Scientist: The target is an Arcadin 1 domain-containing protein from a Thermoprotei archaeon, possibly just one domain, with this sequence: MTRLIFAPPLPLNAFQGKTISIKVRRLSIEELRHLVEQYKQHGVEIVNFIRHPSTVKLLNQLLGLNMQPSSELYQYQQGDIIIVVGLRRPVRGQEVEVKPEDLDVAIVEKVEVGS

The starting nanobody, numbered sequentially rather than by an antibody scheme, is: QVQLQESGGGLVQAGGSLRLSCAASGSISTFKTIGWYRQAPGKEREFVAGIILGLPPEYADSVKGRFTISRDNAKNTVYLQMNSLKPEDTAVYYCAVDSFLRLDLGSSGGDEMEYWGQGTQVTVSS

Where does it sit?

Colleague: Every structure and binding outcome here is computed, and none is measured. The site spans a target helix carrying L35, Q38, Y39 and H42, and strands carrying I81 and I107 through K110. In the binder's CDR2, L53 rests on I81 and makes a backbone hydrogen bond to Y39, L55 meets Q38 and Y39, and P56 meets H42. In CDR3, F100 lies against K23, E109 and K110, L101 against I107, and L103 against L35. Binder E114 forms a salt bridge with target K110, while binder R102 sits near the like charge of target R25.

Scientist: With that as the working design, how does L55M+L101R fare?

Colleague: It comes out behind in the prediction, with no reliable placement on the target. Binder L55 loses its branched shape beside target Q38 and Y39, and arginine brings charge to the nonpolar contact with I107. Either could be costly.

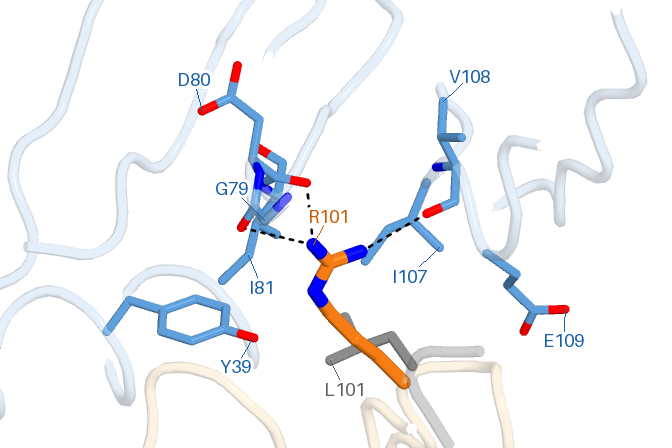
Binder L101R near target I81, I107 and E109, with the old side chain gray, the new one orange and target residues blue. Only one of the repeated predictions is pictured each time, with dashes for its possible hydrogen bonds; the text counts only contacts that most of the models share.

Scientist: What about L53V+G54L+L103E?

Colleague: The modelled interaction gets weaker, and the binding position is uncertain. Valine has less reach toward target I81, leucine adds bulk where glycine skims T2, Y39 and V44, and glutamate is a poor chemical match for L35.

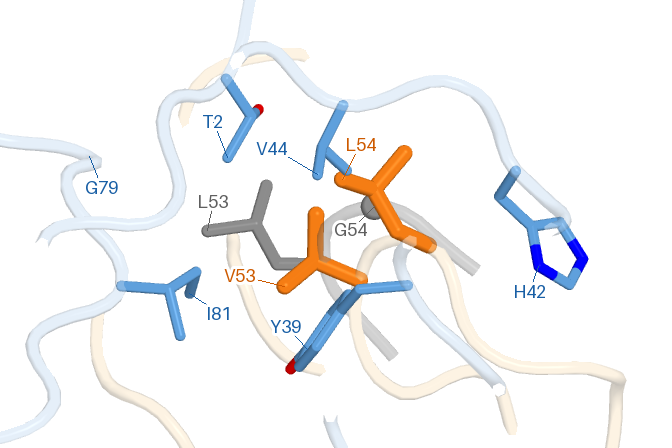
Binder G54L and L53V with target T2, Y39, V44 and I81.

Scientist: And P56A+E114T?

Colleague: This candidate falls behind in the prediction and lacks a dependable pose. Alanine gives up the proline ring that rests on target H42, and threonine cannot form the salt bridge with K110. The two losses can't be separated.

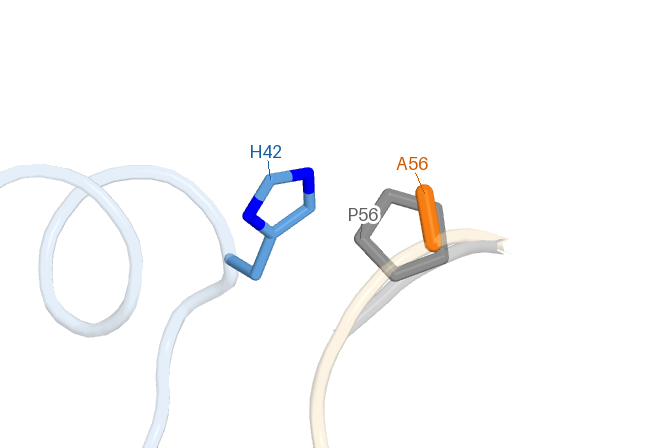
Binder P56A beside target H42.

Scientist: What does T30A+P56Q+S99D do?

Colleague: It weakens the modelled interaction, leaving no clear binding geometry. Binder T30, in CDR1, only brushes target Q78, and S99 only brushes E109 and K110. Aspartate might suit the lysine but repel the glutamate, while glutamine replaces the rigid proline at H42.

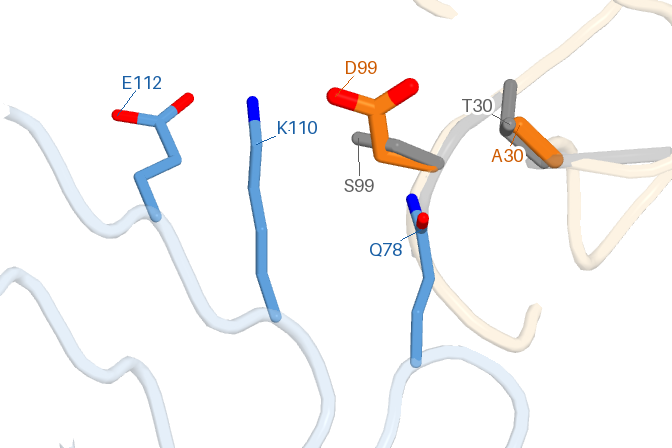
Binder S99D and T30A with target Q78, K110 and E112.

Scientist: How about T30N+L55Y?

Colleague: The prediction puts it behind, without a trustworthy pose. Asparagine keeps position 30 polar near target Q78. Tyrosine is larger and flatter than leucine and may fit poorly against Q38 and Y39.

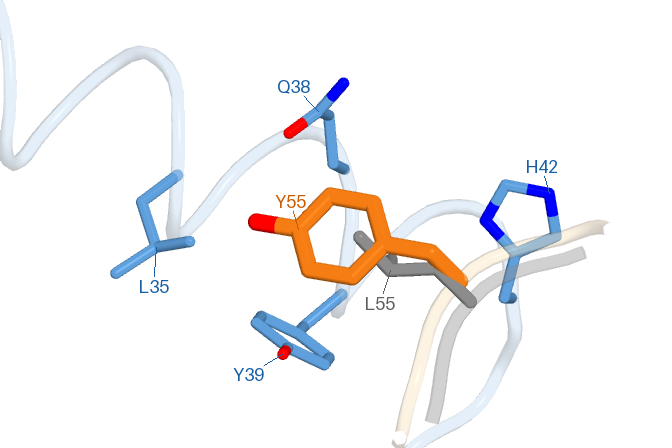
Binder L55Y with target L35, Q38, Y39 and H42.

Scientist: And F100M+L101T+L103R, all in CDR3?

Colleague: The modelled interaction is weaker, and the binder finds no convincing position. The aromatic ring over target K23, E109 and K110 is gone, and polar side chains replace the leucines at I107 and L35. Losing that much hydrophobic surface plausibly loosens the loop's hold.

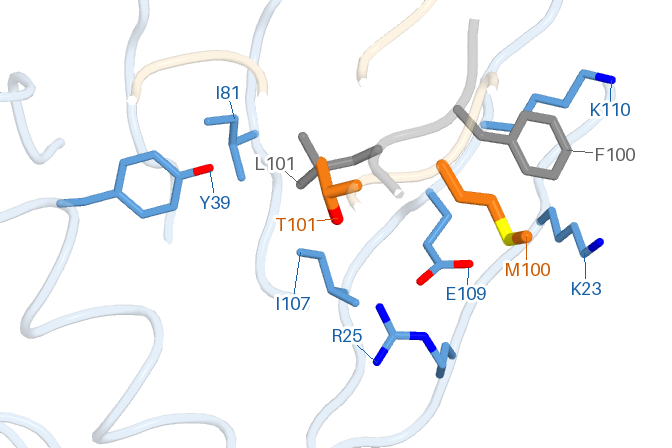
Binder L101T and F100M with target K23, I107, E109 and K110.

Scientist: What happens with L53D+L55M+L101E?

Colleague: It comes out behind in the prediction, with its placement unresolved. Acids replace the leucines on target I81 and I107, and burying a charge without a partner is usually expensive. Methionine also alters the fit at Q38 and Y39.

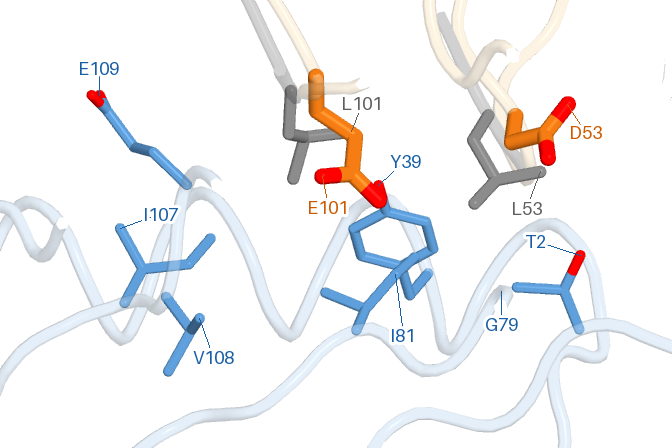
Binder L101E and L53D with target Y39, I81, I107 and E109.

Scientist: What about F100Y+D104R?

Colleague: The modelled interaction gets stronger, and this becomes the working design. Tyrosine keeps the ring against target K23, E109 and K110, adding a hydroxyl that may suit those charged neighbours. Binder L101 now also touches E109. Position 104 has no lasting target contact before or after, though its charge reversal could act indirectly, so neither substitution can take sole credit.

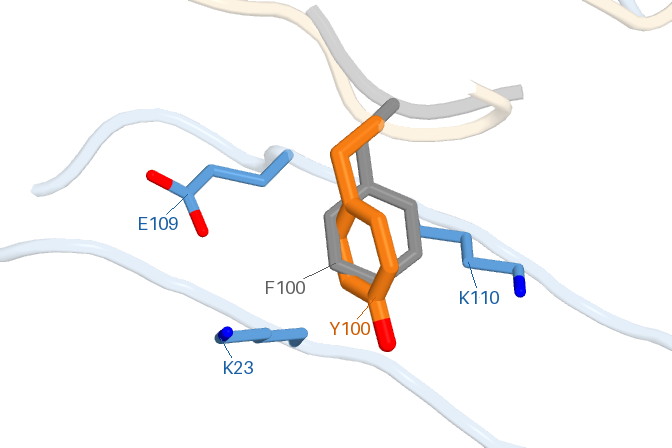
Binder F100Y with target K23, E109 and K110.

Scientist: From there, G54S+L103R?

Colleague: That comes out far behind in the prediction, with no credible pose. Even serine may crowd the spot by target T2, Y39, H42 and V44, or restrict a turn that glycine allows. Arginine adds charge where L103 now leans on I107.

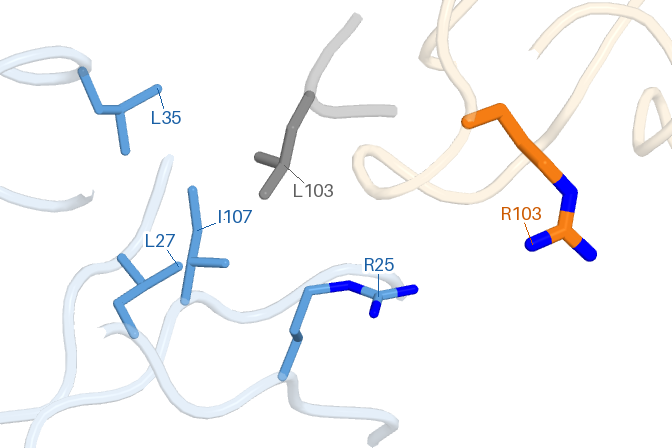
Binder L103R with target R25, L35 and I107.

Scientist: And L53I+G54F+S99Y?

Colleague: The modelled interaction gets much weaker, and the pose is uncertain. Isoleucine shifts the branch point of the side chain on target G79 and I81. Large rings replace both G54 and S99, and that serine hydrogen bonds to K110 in the working design. Crowding is a plausible cause.

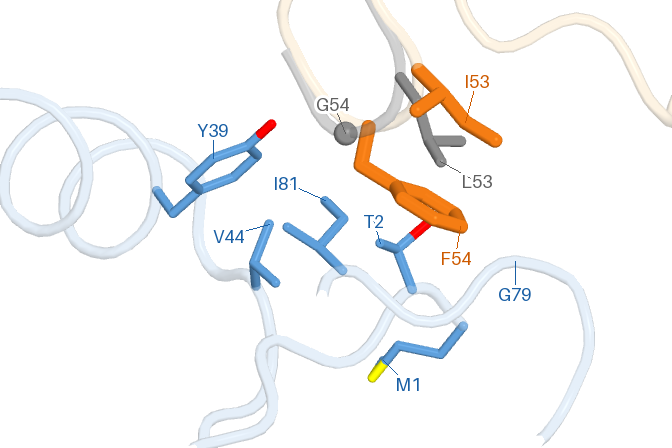
Binder G54F and L53I with target T2, Y39, V44 and I81.

Scientist: How does L55F+Y100W do?

Colleague: It lands far behind in the prediction and cannot be placed reliably. Both side chains grow, one at target Q38 and Y39, the other at K23, E109 and K110. Shape may matter more here than added hydrophobic area.

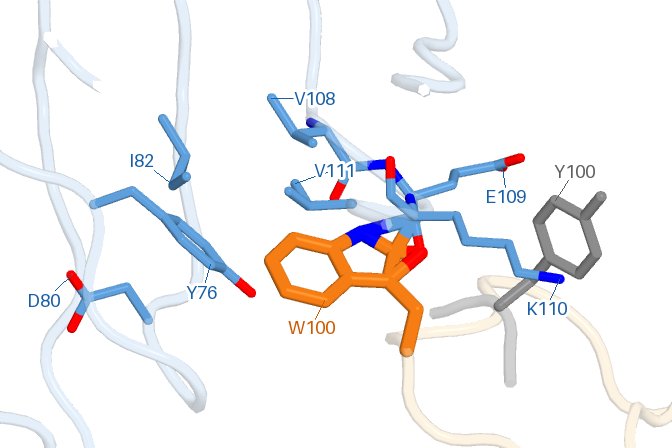
Binder Y100W with target Y76, V108, E109 and K110.

Scientist: What about L53S+L103Y?

Colleague: A much weaker modelled interaction results, with no settled geometry. Serine offers little to cover target G79 and I81, while tyrosine puts a broad ring where leucine fits against I107.

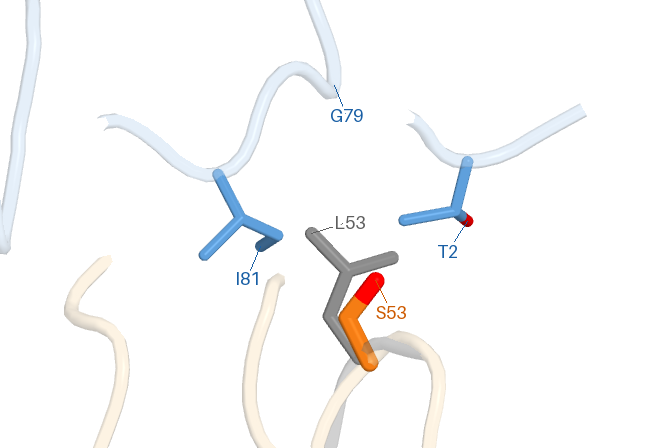
Binder L53S with target T2, G79 and I81.

Scientist: And S99N+Y100F?

Colleague: This one comes out behind in the prediction. Asparagine still touches target K110 but lacks serine's hydrogen bond to it. Phenylalanine keeps the contacts with K23, E109 and K110 but has no hydroxyl. Either polar group could account for the difference.

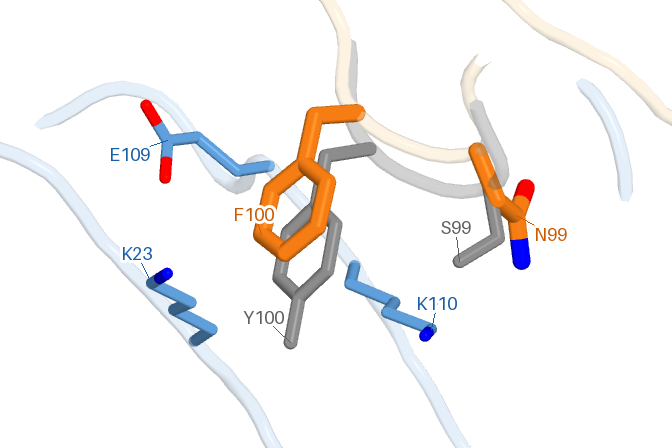
Binder Y100F and S99N with target K23, E109 and K110.

Scientist: What does I28V+T30I+I34M do?

Colleague: It makes the modelled interaction much stronger and becomes the working design, keeping Y100 and R104. Binder V28 settles against target K110 and E112, where isoleucine had no lasting contact. I30 lies against Q78, which threonine only grazed. Position 34 stays off the target either way. Nearby, binder S27 gains a hydrogen bond to E112, and S29 gains one to Y76.

Some contacts disappear: binder L55 leaves Q38, Y100 leaves K23, and S99 loses its hydrogen bond to K110. Seating CDR1 against the target seems to outweigh these, though no substitution is isolated.

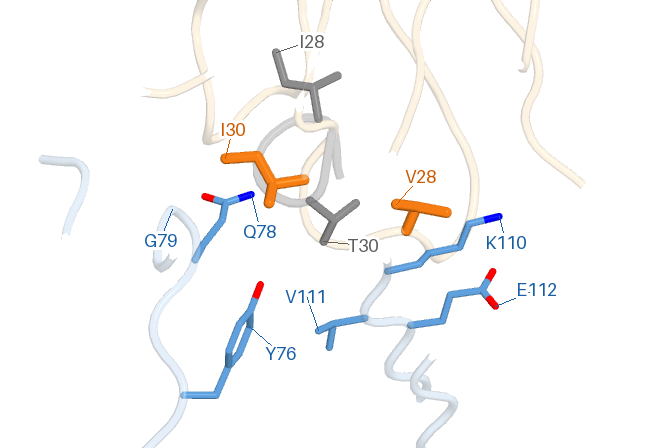
Binder I28V and T30I with target Y76, Q78, K110 and E112.

Scientist: On that background, S29N+K32Q+Y100L?

Colleague: The prediction places it far behind. Binder S29 hydrogen bonds to target Y76, with backbone hydrogen bonds to Q78 and V111, whereas asparagine only skims them. K32 reaches the backbone of V108 and E109, while the shorter, neutral glutamine just grazes I81. Leucine at 100 keeps R25 but loses E109. Binder S27 and V28 also lose packing on E112, and framework N73 loses its backbone hydrogen bond to Q78, suggesting that CDR1 comes unseated.

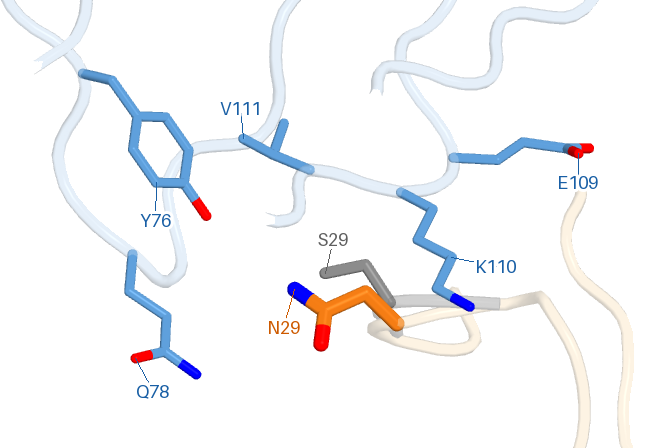
Binder S29N with target Y76, Q78, K110 and V111.

Scientist: How about L53R+G54K?

Colleague: The modelled interaction weakens sharply, and no dependable pose emerges. Long, positive side chains replace the leucine on target G79 and I81 and the glycine beside Y39 and V44. Both bulk and charge could interfere.

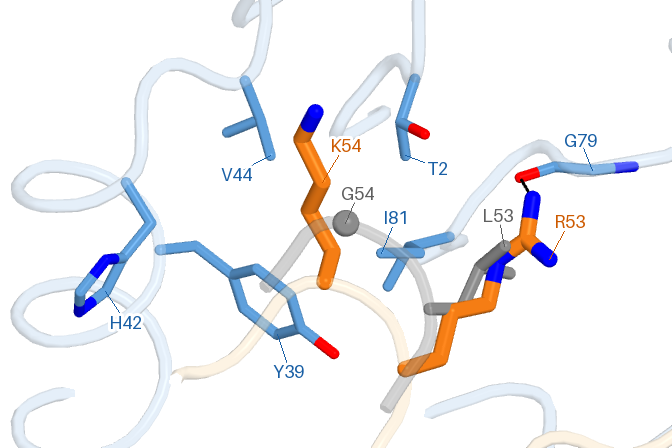
Binder L53R and G54K with target T2, Y39, V44 and I81.

Scientist: And L53R+Y100S?

Colleague: It comes out far behind in the prediction, in a shifted pose. Arginine keeps the backbone hydrogen bond to target Y39 and the packing on G79 and I81, and adds T2, so this position can accommodate it. Serine at 100 touches K110 instead of R25 and E109. Binder L55 regains Q38, and L101 gains I81 and a backbone pairing with E109, but S27 loses E112 and V28 loses K110. The new contacts apparently don't make up for the lost ring and looser CDR1.

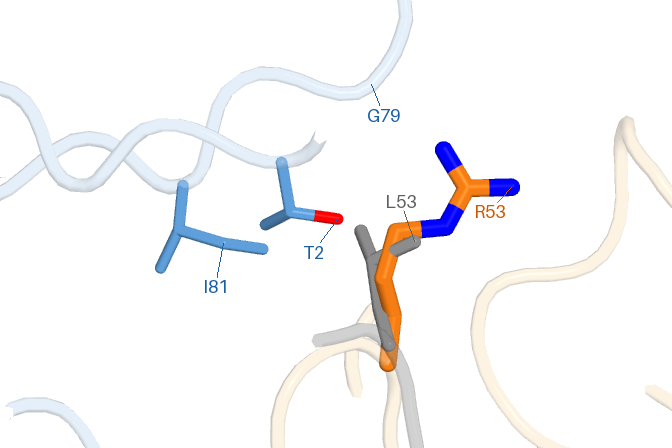
Binder L53R with target T2, G79 and I81.

Scientist: What about G54F+L55K?

Colleague: The modelled interaction gets much weaker, with the binder's position left unclear. Phenylalanine may crowd target T2, Y39 and V44, while lysine brings charge to the leucine's contact with the rings of Y39 and H42.

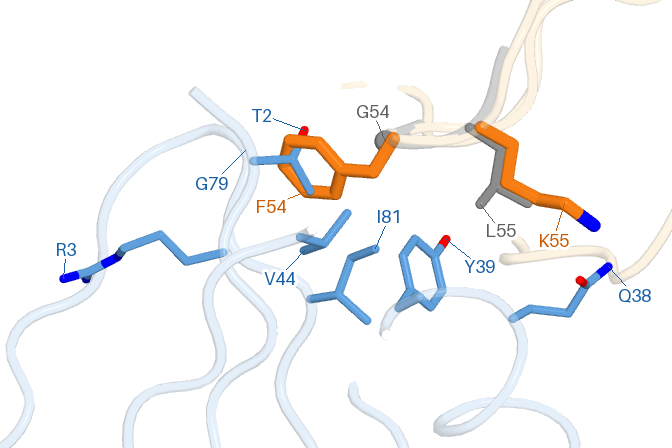
Binder G54F and L55K with target T2, Q38, Y39 and V44.

Scientist: Which design is best overall?

Colleague: The one carrying I28V+T30I+I34M+F100Y+D104R. It comes out far ahead of the start in the prediction, with a confidently modelled interface. Its sequence is: QVQLQESGGGLVQAGGSLRLSCAASGSVSIFKTMGWYRQAPGKEREFVAGIILGLPPEYADSVKGRFTISRDNAKNTVYLQMNSLKPEDTAVYYCAVDSYLRLRLGSSGGDEMEYWGQGTQVTVSS

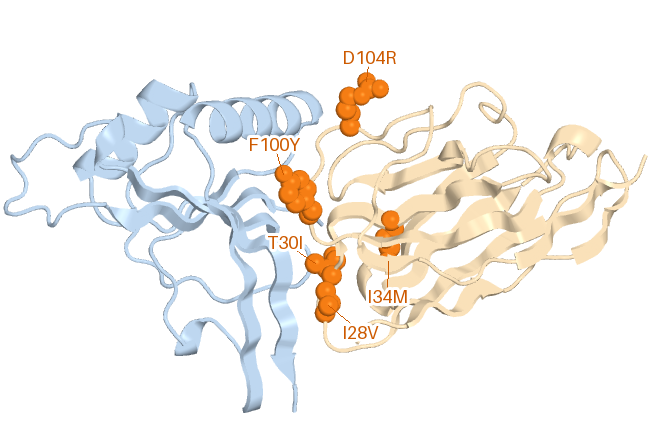
The final complex, with the target pale blue, the binder pale orange and side chains that differ from the start as orange spheres.

Scientist: So what does this target want from a binder?

Colleague: The predictions favor all three loops engaged. In CDR1, they favor small hydrogen bonding side chains, S27 at target E112 and S29 at Y76, with backbone pairing to V111. Nonpolar V28 lies on K110 and E112, I30 lies on Q78, and the long, positive K32 reaches the backbone of V108 and E109.

In CDR2, they favor leucine at 53 on target G79 and I81, glycine at 54, leucine at 55 on Y39 and H42, and proline at 56 on H42. In CDR3, they favor a small S99 by E109 and K110, tyrosine at 100 across R25 and E109, leucines at 101 and 103 around L35, I107 and the neighbouring helix surface, and acidic E114 opposite K110.

The predictions argue against adding a side chain at 54, putting charges or large rings in place of those leucines, or disturbing CDR1's hydrogen bonds. Because the substitutions come in groups, these preferences are inferences about combinations, and any single position may tolerate more than it appears to.